A protein surface that mixes acidic, basic and hydroxyl-bearing side chains with a few nonpolar ones poses an awkward chemical problem. Its polar groups already have partners in water, and a binder that covers them must offer replacements at suitable distances and angles. The site considered here was of this kind, formed mostly by helices and loops of an excisionase family DNA binding protein from Deinococcus yavapaiensis KR-236. The binder was a nanobody (VHH) of 126 residues. All structures and outcomes below came from a computational model and remain predictions, unverified by experiment.

The target sequence, possibly a single domain of the protein: MSDGVPNVLSLSVTADVLGVSYETLRGQADRGHVACVQFTPRGKRWVRREEVERLARMLHVIPDFSHAL

The starting nanobody: QVQLQESGGGLVQAGGSLRLSCAASERSDLFDASGWFRQGPGKEREFAAAISYTGGRIYYADSVKGRFTISRDNDKNTVYLQMNSLKPDDTAVYYCAAAVEEPGFGPGRPEDYDYWGQGTQVTVSS

Computed backbone of the complex, before any changes:
């Protein structure tokens, strides 16, 4: 609410926010190591902001949420 | 439903420039990647360029690298292809494509794109 950042981010935006390889992040998500939400069976996978922040802490990176605006 | 509409094609002399536009009927945040493919006379459709939603990943086919520039304006739901130093071999129908989820193994596979424009003709004369 307060900073304009959405509550869910795509995997593509998440990779940019975390500054990590998209291929690696997508691969981790495919293996079930990134908590994702799909609103349809074949739809885009979304990562909740809290999961993005958890991944940032685990990777020891400062997330740049300006990529989500 | 999502519609992609290309514009900016036409006839140009070799060495000239054209700028293609691809306007989407829906918000650009529905797509994590957008790209351009082209199909020349008697050839199969081939990858030309792609860009991620954020602009953080940009890809070009070797045949266009250094001459073409892909960009996007997310406020206008529009993706552009600036084509400079055009050659007769660039003659093709150019197709805009968009993917709901960014392709994982590079952007060059047409089957990874969910939406396609109808194409715009670019003809480069000698």
């Amino acid at each position: 609410m307060s900073d304009g950042v959405p509550n869910v981010l795509s995997l593509s935006v998440t990779a940019d926010v975390l500054g990590v390889s998209y291929e690696t992040l997508r691969g981790q998500a495919d293996r079930g190591h990134v908590a994702c939400v799909q609103f349809t069976p074949r739809g885009k996978r979304w990562v909740r902001r809290e999961e993005v922040e958890r991944l940032a802490r685990m990777l020891h990176v400062i997330p740049d949420f300006s990529h989500a605006l | 439903q999502v519609q992609l509409q290309e514009s900016g094609g036409g006839l140009v002399q070799a060495g000239g420039s054209l700028r293609l536009s691809c306007a989407a009927s829906e918000r650009s945040d529905l797509f994590d990647a957008s790209g351009w493919f082209r199909q020349g006379p008697g050839k199969e459709r081939e990858f030309a360029a792609a860009i991620s939603y954020t602009g953080g990943r940009i890809y070009y086919a070797d045949s266009v690298k250094g001459r073409f520039t892909i960009s996007r304006d997310n406020d206008k739901n529009t993706v552009y292809l600036q084509m400079n130093s055009l050659k007769p071999d660039d003659t093709a129908v150019y197709y805009c494509a968009a993917a709901v989820e960014e392709p994982g193994f590079g952007p060059g596979r047409p089957e990874d794109y969910d939406y396609w424009g109808q194409g715009t003709q670019v003809t480069v004369s000698s």

Residues are numbered sequentially along each chain, without an antibody numbering scheme. In CDR1 of the starting model, the backbones of D29 and L30 hydrogen-bonded to target K44, while D32 formed a salt bridge with that lysine, hydrogen-bonded to target S10 and rested against target S12. In CDR2, Y53 and T54 lay against target V13, and T54 also hydrogen-bonded to target D16. Nearby, R57 paired with the same aspartate, hydrogen-bonded to target S12 and leaned on target Y22. In CDR3, V100 touched target K44, E101 formed salt bridges with target R26 and R45, and E102 engaged target S12, Y22 and R26.

Each round applied mutations to the working design, meaning the best nanobody so far, and compared the variant with it.

Round 1 combined D29T, S52Y, T54N and V100K. In silico, affinity declined steeply relative to the working design. Binder D29 and V100 had both contacted target K44, T54 had bonded to target D16, and S52 had grazed target S12. The variant could not be placed reliably, so its contacts were unknown. A lysine beside a lysine could cause repulsion, and a tyrosine replacing a serine could cause crowding, but neither was tested alone.

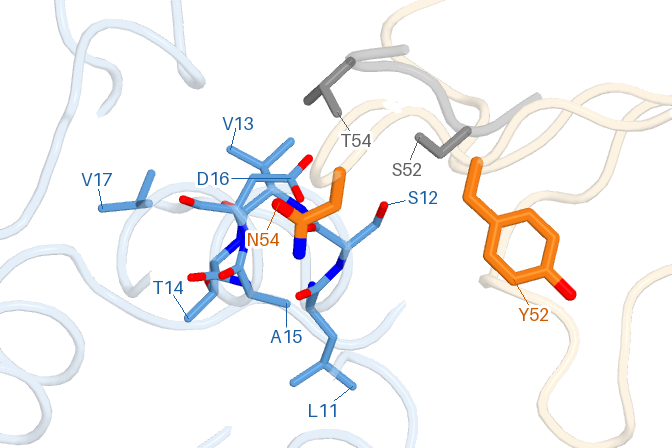
T54N and S52Y, overlaid on the earlier pose near target S12, V13 and D16, with old side chains gray, new ones orange and target residues blue. These views use one predicted model apiece and draw its polar contacts as dashes; the discussion ignores those that don't recur across predictions.

Round 2 tested Y53W. The predicted verdict was neutral, and the tyrosine stayed. Either ring lay against target V13, and the larger indole found no additional partner, although binder D32 picked up packing against target K44. In this setting the two aromatics appeared interchangeable.

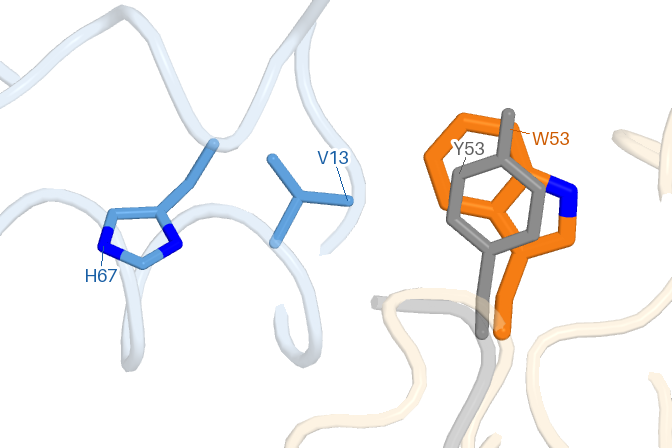
Y53W beside target V13 and H67.

Round 3 introduced D32N, S52G and R57S. One would expect this variant to bind far more weakly than the working design. It gave up the charges with which binder D32 and R57 had paired with target K44 and D16, along with the small side chain at 52, and the model found no dependable binding arrangement. Lost charge pairing was a plausible cause, though the blame could not be divided.

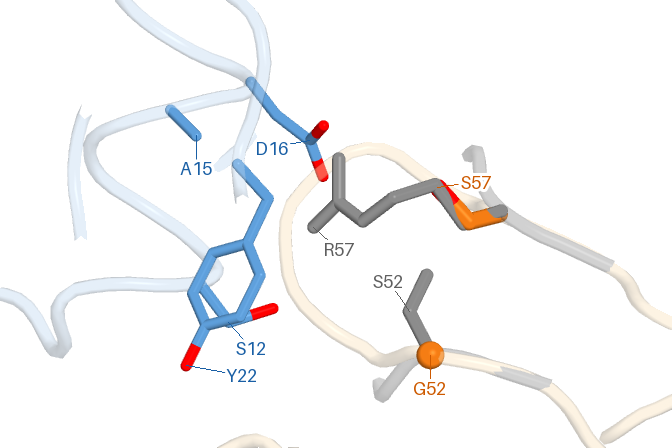
R57S and S52G, overlaid on the earlier pose near target S12, A15, D16 and Y22.

Round 4 brought in S28L, G56V, E102D and R109K. Computed affinity fell far below that of the working design. Of the original residues, only E102 had held steady contacts, hydrogen-bonding to target S12 and, through its backbone, to target Y22 and R26. Suspicion therefore fell on the shortened acid, but without a trustworthy structure of the variant this was only an inference.

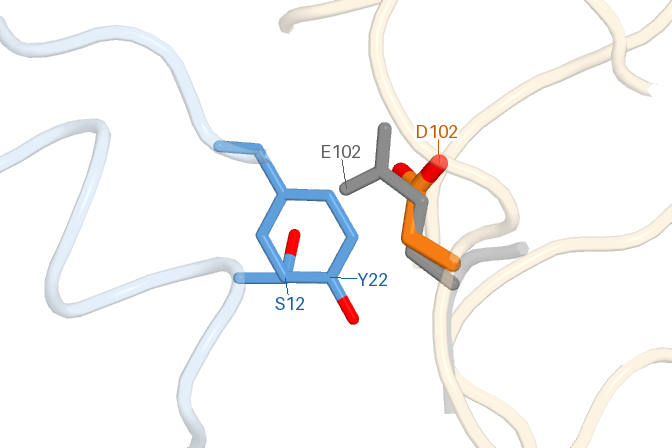
E102D beside target S12 and Y22.

Round 5 evaluated T54S, E102D, G104D and D112F. The modelled verdict was a large loss. Binder T54 and E102 had both been interface residues, G104 had skimmed target Y22, E23 and R26, and D112 had lacked a steady partner. No convincing complex emerged. Besides the trimming of contacting side chains, an aspartate at 104 might have restricted the loop or repelled target E23.

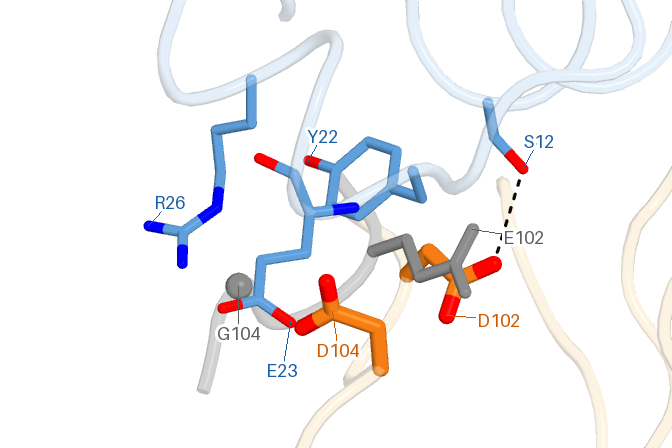
E102D and G104D near target S12, Y22, E23 and R26.

Round 6 made the single mutation F105G in CDR3. The variant would be expected to bind more tightly, and it became the working design. The phenylalanine had only brushed target E23, whereas the glycine formed a backbone hydrogen bond to it. Glycine allows backbone angles that other residues disfavor, so it may have let the loop settle against the target. Removing a side chain can thus create a contact.

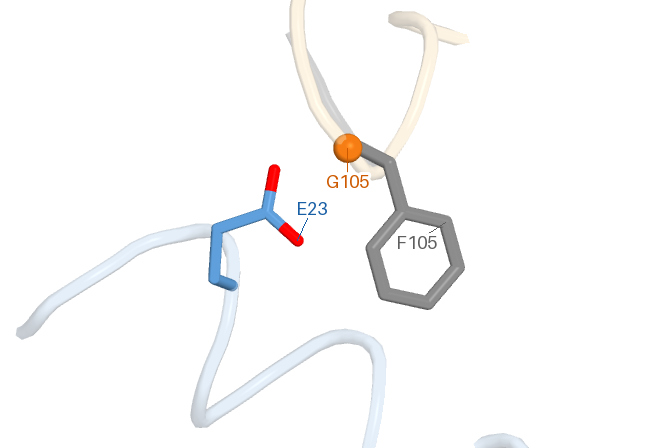
F105G beside target E23.

Round 7 combined Y53W, G56V and E111K. In silico, affinity improved greatly, and all three mutations were carried forward. Binder Y53 had by now been only lightly touching target V13, while W53 nestled against target V13 and A68. V56 pressed on target D16, which the glycine had hardly reached, and binder T54 regained its packing with target V13. Position 111 had no steady contact before or after.

Fuller packing by CDR2 was the natural reading, but no single mutation could take the credit. Y53W had been neutral in an earlier background, and G56V had been part of a losing set.

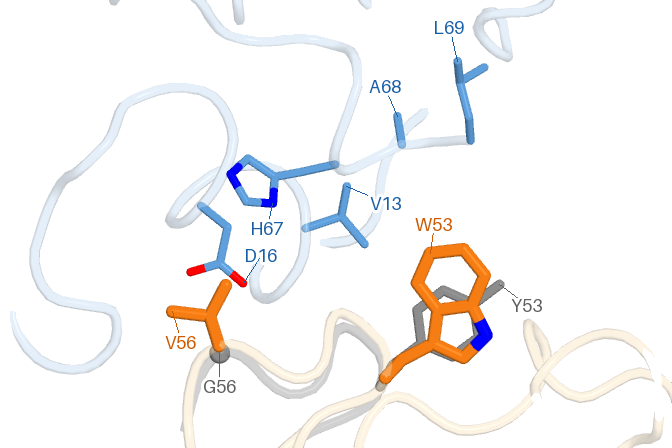
Y53W and G56V near target V13, D16, H67, A68 and L69.

Round 8 tested D29E, R57I, E101Q and E102Q. The predicted verdict was a heavy loss. Isoleucine could not reproduce the polar bonds from binder R57 to target S12 and D16, and the glutamines removed the charges facing target R45 and S12. D29 had bonded through its backbone, making its replacement harder to judge. The variant's placement was uncertain, consistent with a disrupted polar network.

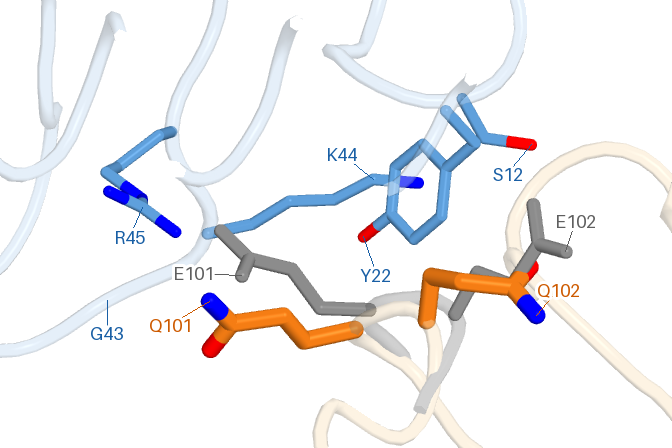
E101Q and E102Q, overlaid on the earlier pose near target S12, Y22, K44 and R45.

Round 9 introduced T54S, I58T and P110E. One would expect much weaker binding than with the working design. S54 kept the hydrogen bond to target D16 but lost the threonine's packing against target V13 and D16. Positions 58 and 110 had no lasting contact in either form, so the visible change hardly explained the size of the drop. Replacing the proline might have loosened CDR3.

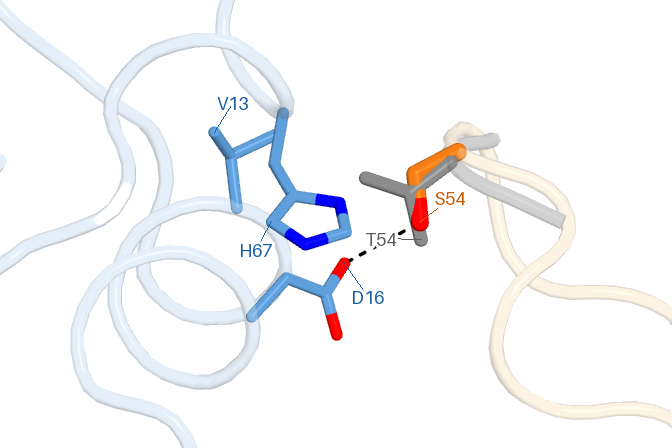
T54S near target V13, D16 and H67.

Round 10 grouped T54S, G108D and P110E. Modelled affinity declined relative to the working design. Again S54 retained only its hydrogen bond to target D16. Neither new acid engaged the target, yet the backbone bond from binder G105 to target E23 disappeared, suggesting that mutations outside the interface had shifted the loop.

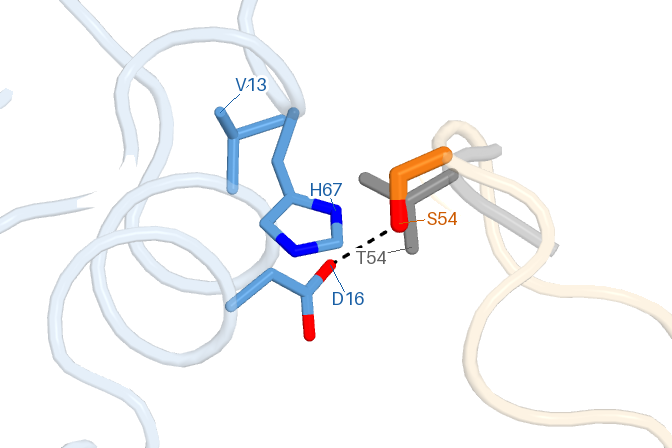
T54S with target V13, D16 and H67 around it.

Round 11 examined T54S alone. The computed verdict was a loss. Serine still bonded to and lay against target D16, but the contact with target V13 was gone, and a new one between binder W53 and target L69 did not compensate. Threonine differs from serine by a methyl group, which in this background apparently supplied useful packing.

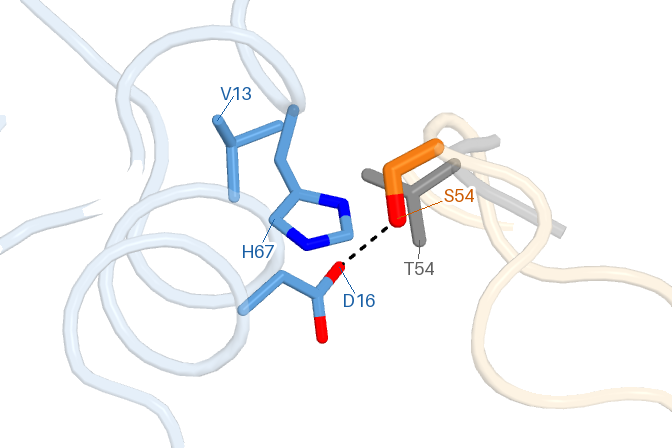
T54S and the neighboring target residues V13, D16 and H67.

Round 12 applied S52P, W53V, T54D and E101D. This variant would be expected to bind far more weakly. The model could not settle on a complex, leaving several possible causes. Proline could distort CDR2, valine offered less surface to target V13 and A68, and D54 put an acid where threonine had bonded to target D16. The shorter D101 might also have struggled to reach target R45.

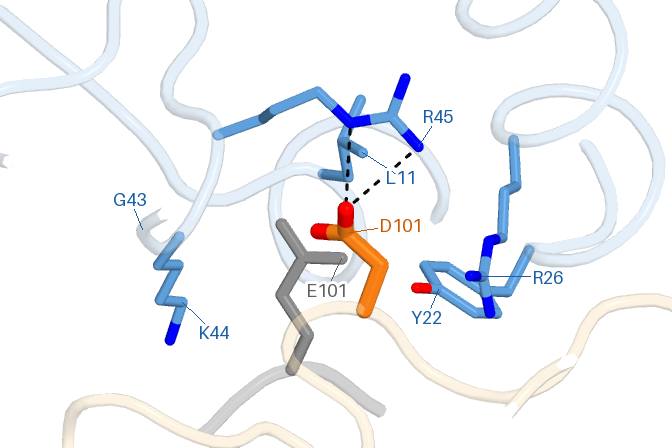
E101D near target Y22, R26, K44 and R45.

Round 13 isolated E102D. In silico, affinity fell sharply relative to the working design. The contacts did not explain this: aspartate still hydrogen-bonded to target S12, lay against target S12 and Y22, and kept the backbone bond to Y22 while adding one to target R26. Perhaps the shorter side chain held these contacts only under strain. Conserving charge was not enough, and this mutation may also have contributed to the losses in rounds 4 and 5.

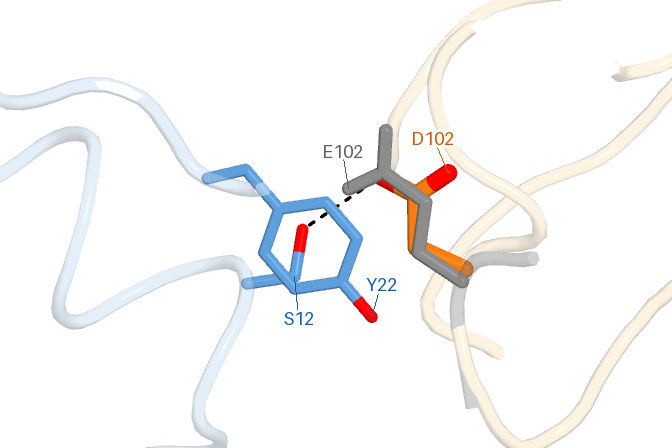
E102D with target S12 and Y22.

Round 14 tested F31L with the reversions W53Y, G105F and K111E. The predicted verdict was a loss. Y53 retained target V13 but let go of A68, F105 lacked the backbone bond to target E23, and binder E102 no longer rested on target S12. L31 grazed target K44 and binder L30 gained contact with target W46, evidently too little in exchange. The result agreed with rounds 6 and 7 without separating the mutations.

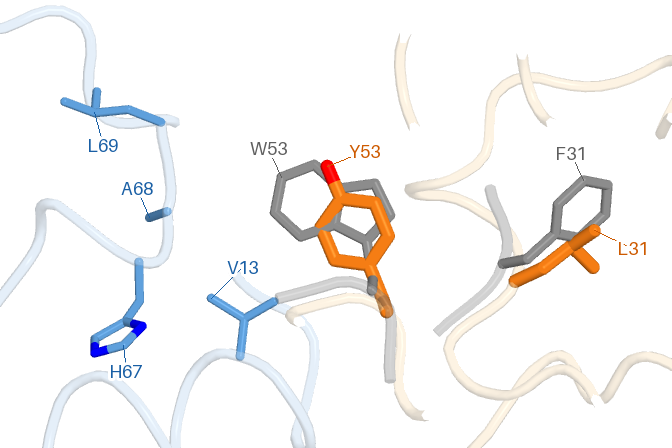
W53Y and F31L, shown with target V13, H67, A68 and L69.

Round 15 made the mutation V56T. One would expect it to bind more weakly than the working design. Both residues sat against target D16, so the contacts showed no cause. Threonine has nearly the shape of valine, with a hydroxyl in place of a methyl, and partly burying that hydroxyl without a new hydrogen bond may have been costly.

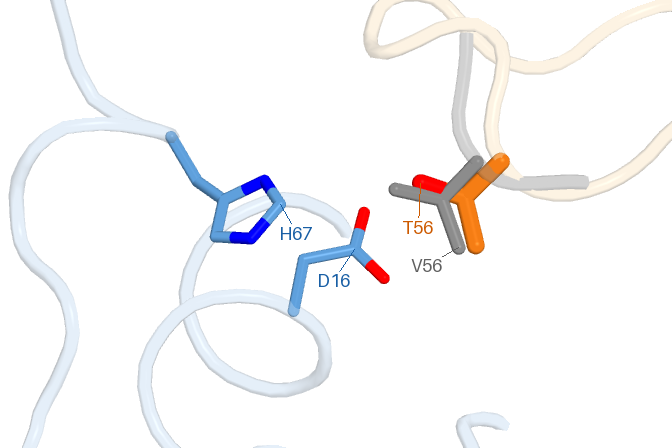
V56T beside target D16 and H67.

Round 16 combined D32N, R57K, V100I and E101A. Computed affinity dropped far below that of the working design. Binder D32 and E101 lost the charges that had paired with target K44 and R45, and the residue at 100, against K44, grew bulkier. Lysine at 57 kept the charge but lacked arginine's broad hydrogen-bonding group for target S12 and D16. No reliable structure was available to tell these effects apart.

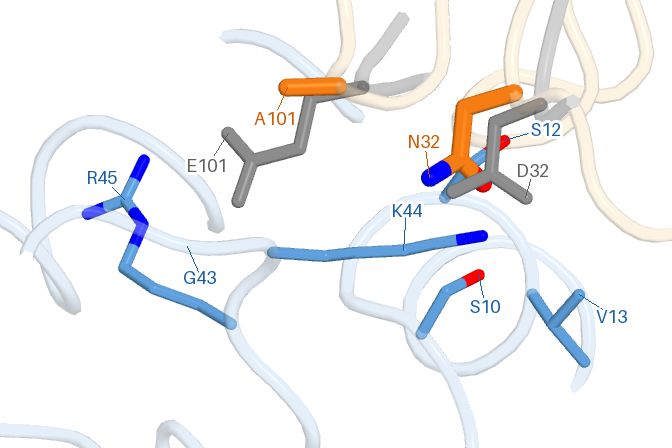
D32N and E101A, overlaid on the earlier pose near target S10, S12, K44 and R45.

Round 17 evaluated V56R. The modelled verdict was a loss. Arginine preserved the packing against target D16, added a salt bridge to it and reached target H67, so the contacts alone would have suggested a gain. The cost of dehydrating and immobilizing a long, charged side chain may have outweighed them. Taken with V56T, this pointed to a preference for a compact nonpolar residue.

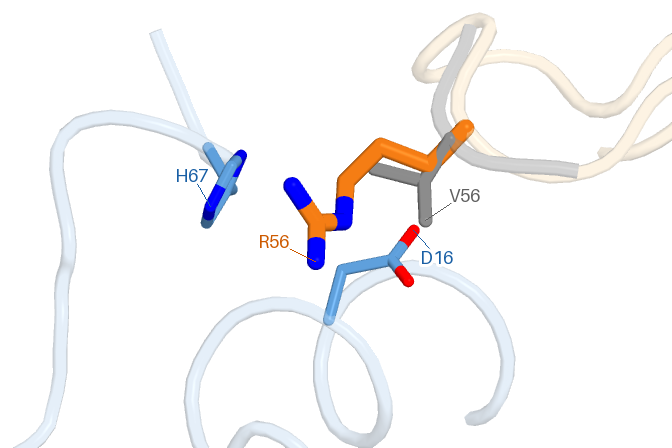
V56R beside target D16 and H67.

Round 18 introduced A33L, S52T, T54S and I58T. The variant would be expected to bind more tightly, and it became the working design. S54 gave up target V13 but kept its bond and packing with target D16 and reached target H67. Binder V56 also met H67, and W53 extended to target L69. T52 only skimmed target S12 and D16, while L33 and T58 had no steady contacts.

T54S had been unfavorable alone, and I58T had appeared in a losing set, so context seemed to matter. The mutations together may have repositioned CDR2 toward the target's C-terminal residues, although their separate contributions were unresolved.

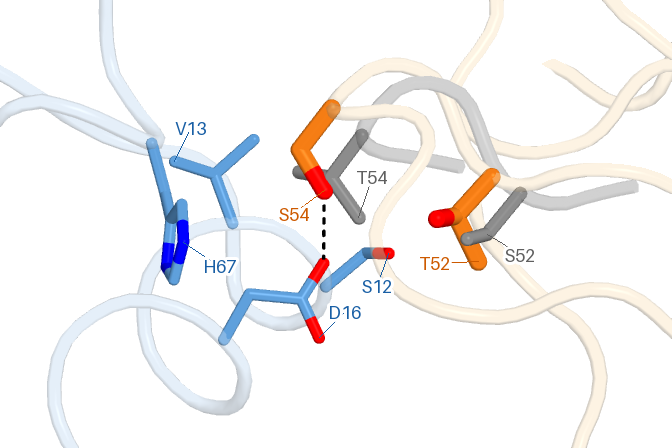
T54S and S52T near target S12, V13, D16 and H67.

The round 18 variant was the best overall, with a confidently modelled interface and predicted binding far better than at the start. It carried A33L, S52T, Y53W, T54S, G56V, I58T, F105G and E111K.

Its sequence: QVQLQESGGGLVQAGGSLRLSCAASERSDLFDLSGWFRQGPGKEREFAAAITWSGVRTYYADSVKGRFTISRDNDKNTVYLQMNSLKPDDTAVYYCAAAVEEPGGGPGRPKDYDYWGQGTQVTVSS

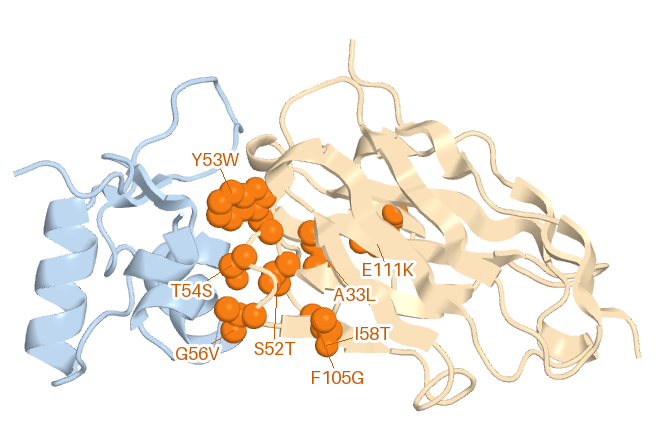
The whole final complex, with the target pale blue, the binder pale orange and side chains that differ from the start as orange spheres.

For this target, the predictions favored a closely matched polar core. It comprised an acid at binder position 32 facing target S10 and K44, arginine at 57 for target S12, D16 and Y22, and glutamate at 101 for target R26 and R45. These were changed only in groups, so their individual importance was inferred. The evidence was most direct for glutamate at 102, against target S12 and Y22, where even aspartate was strongly disfavored. Backbone bonds from binder positions 29, 30 and 100 further held target K44.

Around that core, the predictions favored glycine at 105, with its backbone bonded to target E23, and close packing by CDR2. That meant an aromatic at 53, tryptophan in the best design, over target V13, A68 and L69, and valine at 56 against target D16 and H67. Position 54 suited a small hydroxyl-bearing residue bonded to target D16, with serine succeeding only alongside L33, T52 and T58. The changes to avoid, by these predictions, were neutralizing or shortening the core's charged side chains, returning phenylalanine to 105, and placing a polar or charged residue at 56, even one that offered an extra salt bridge.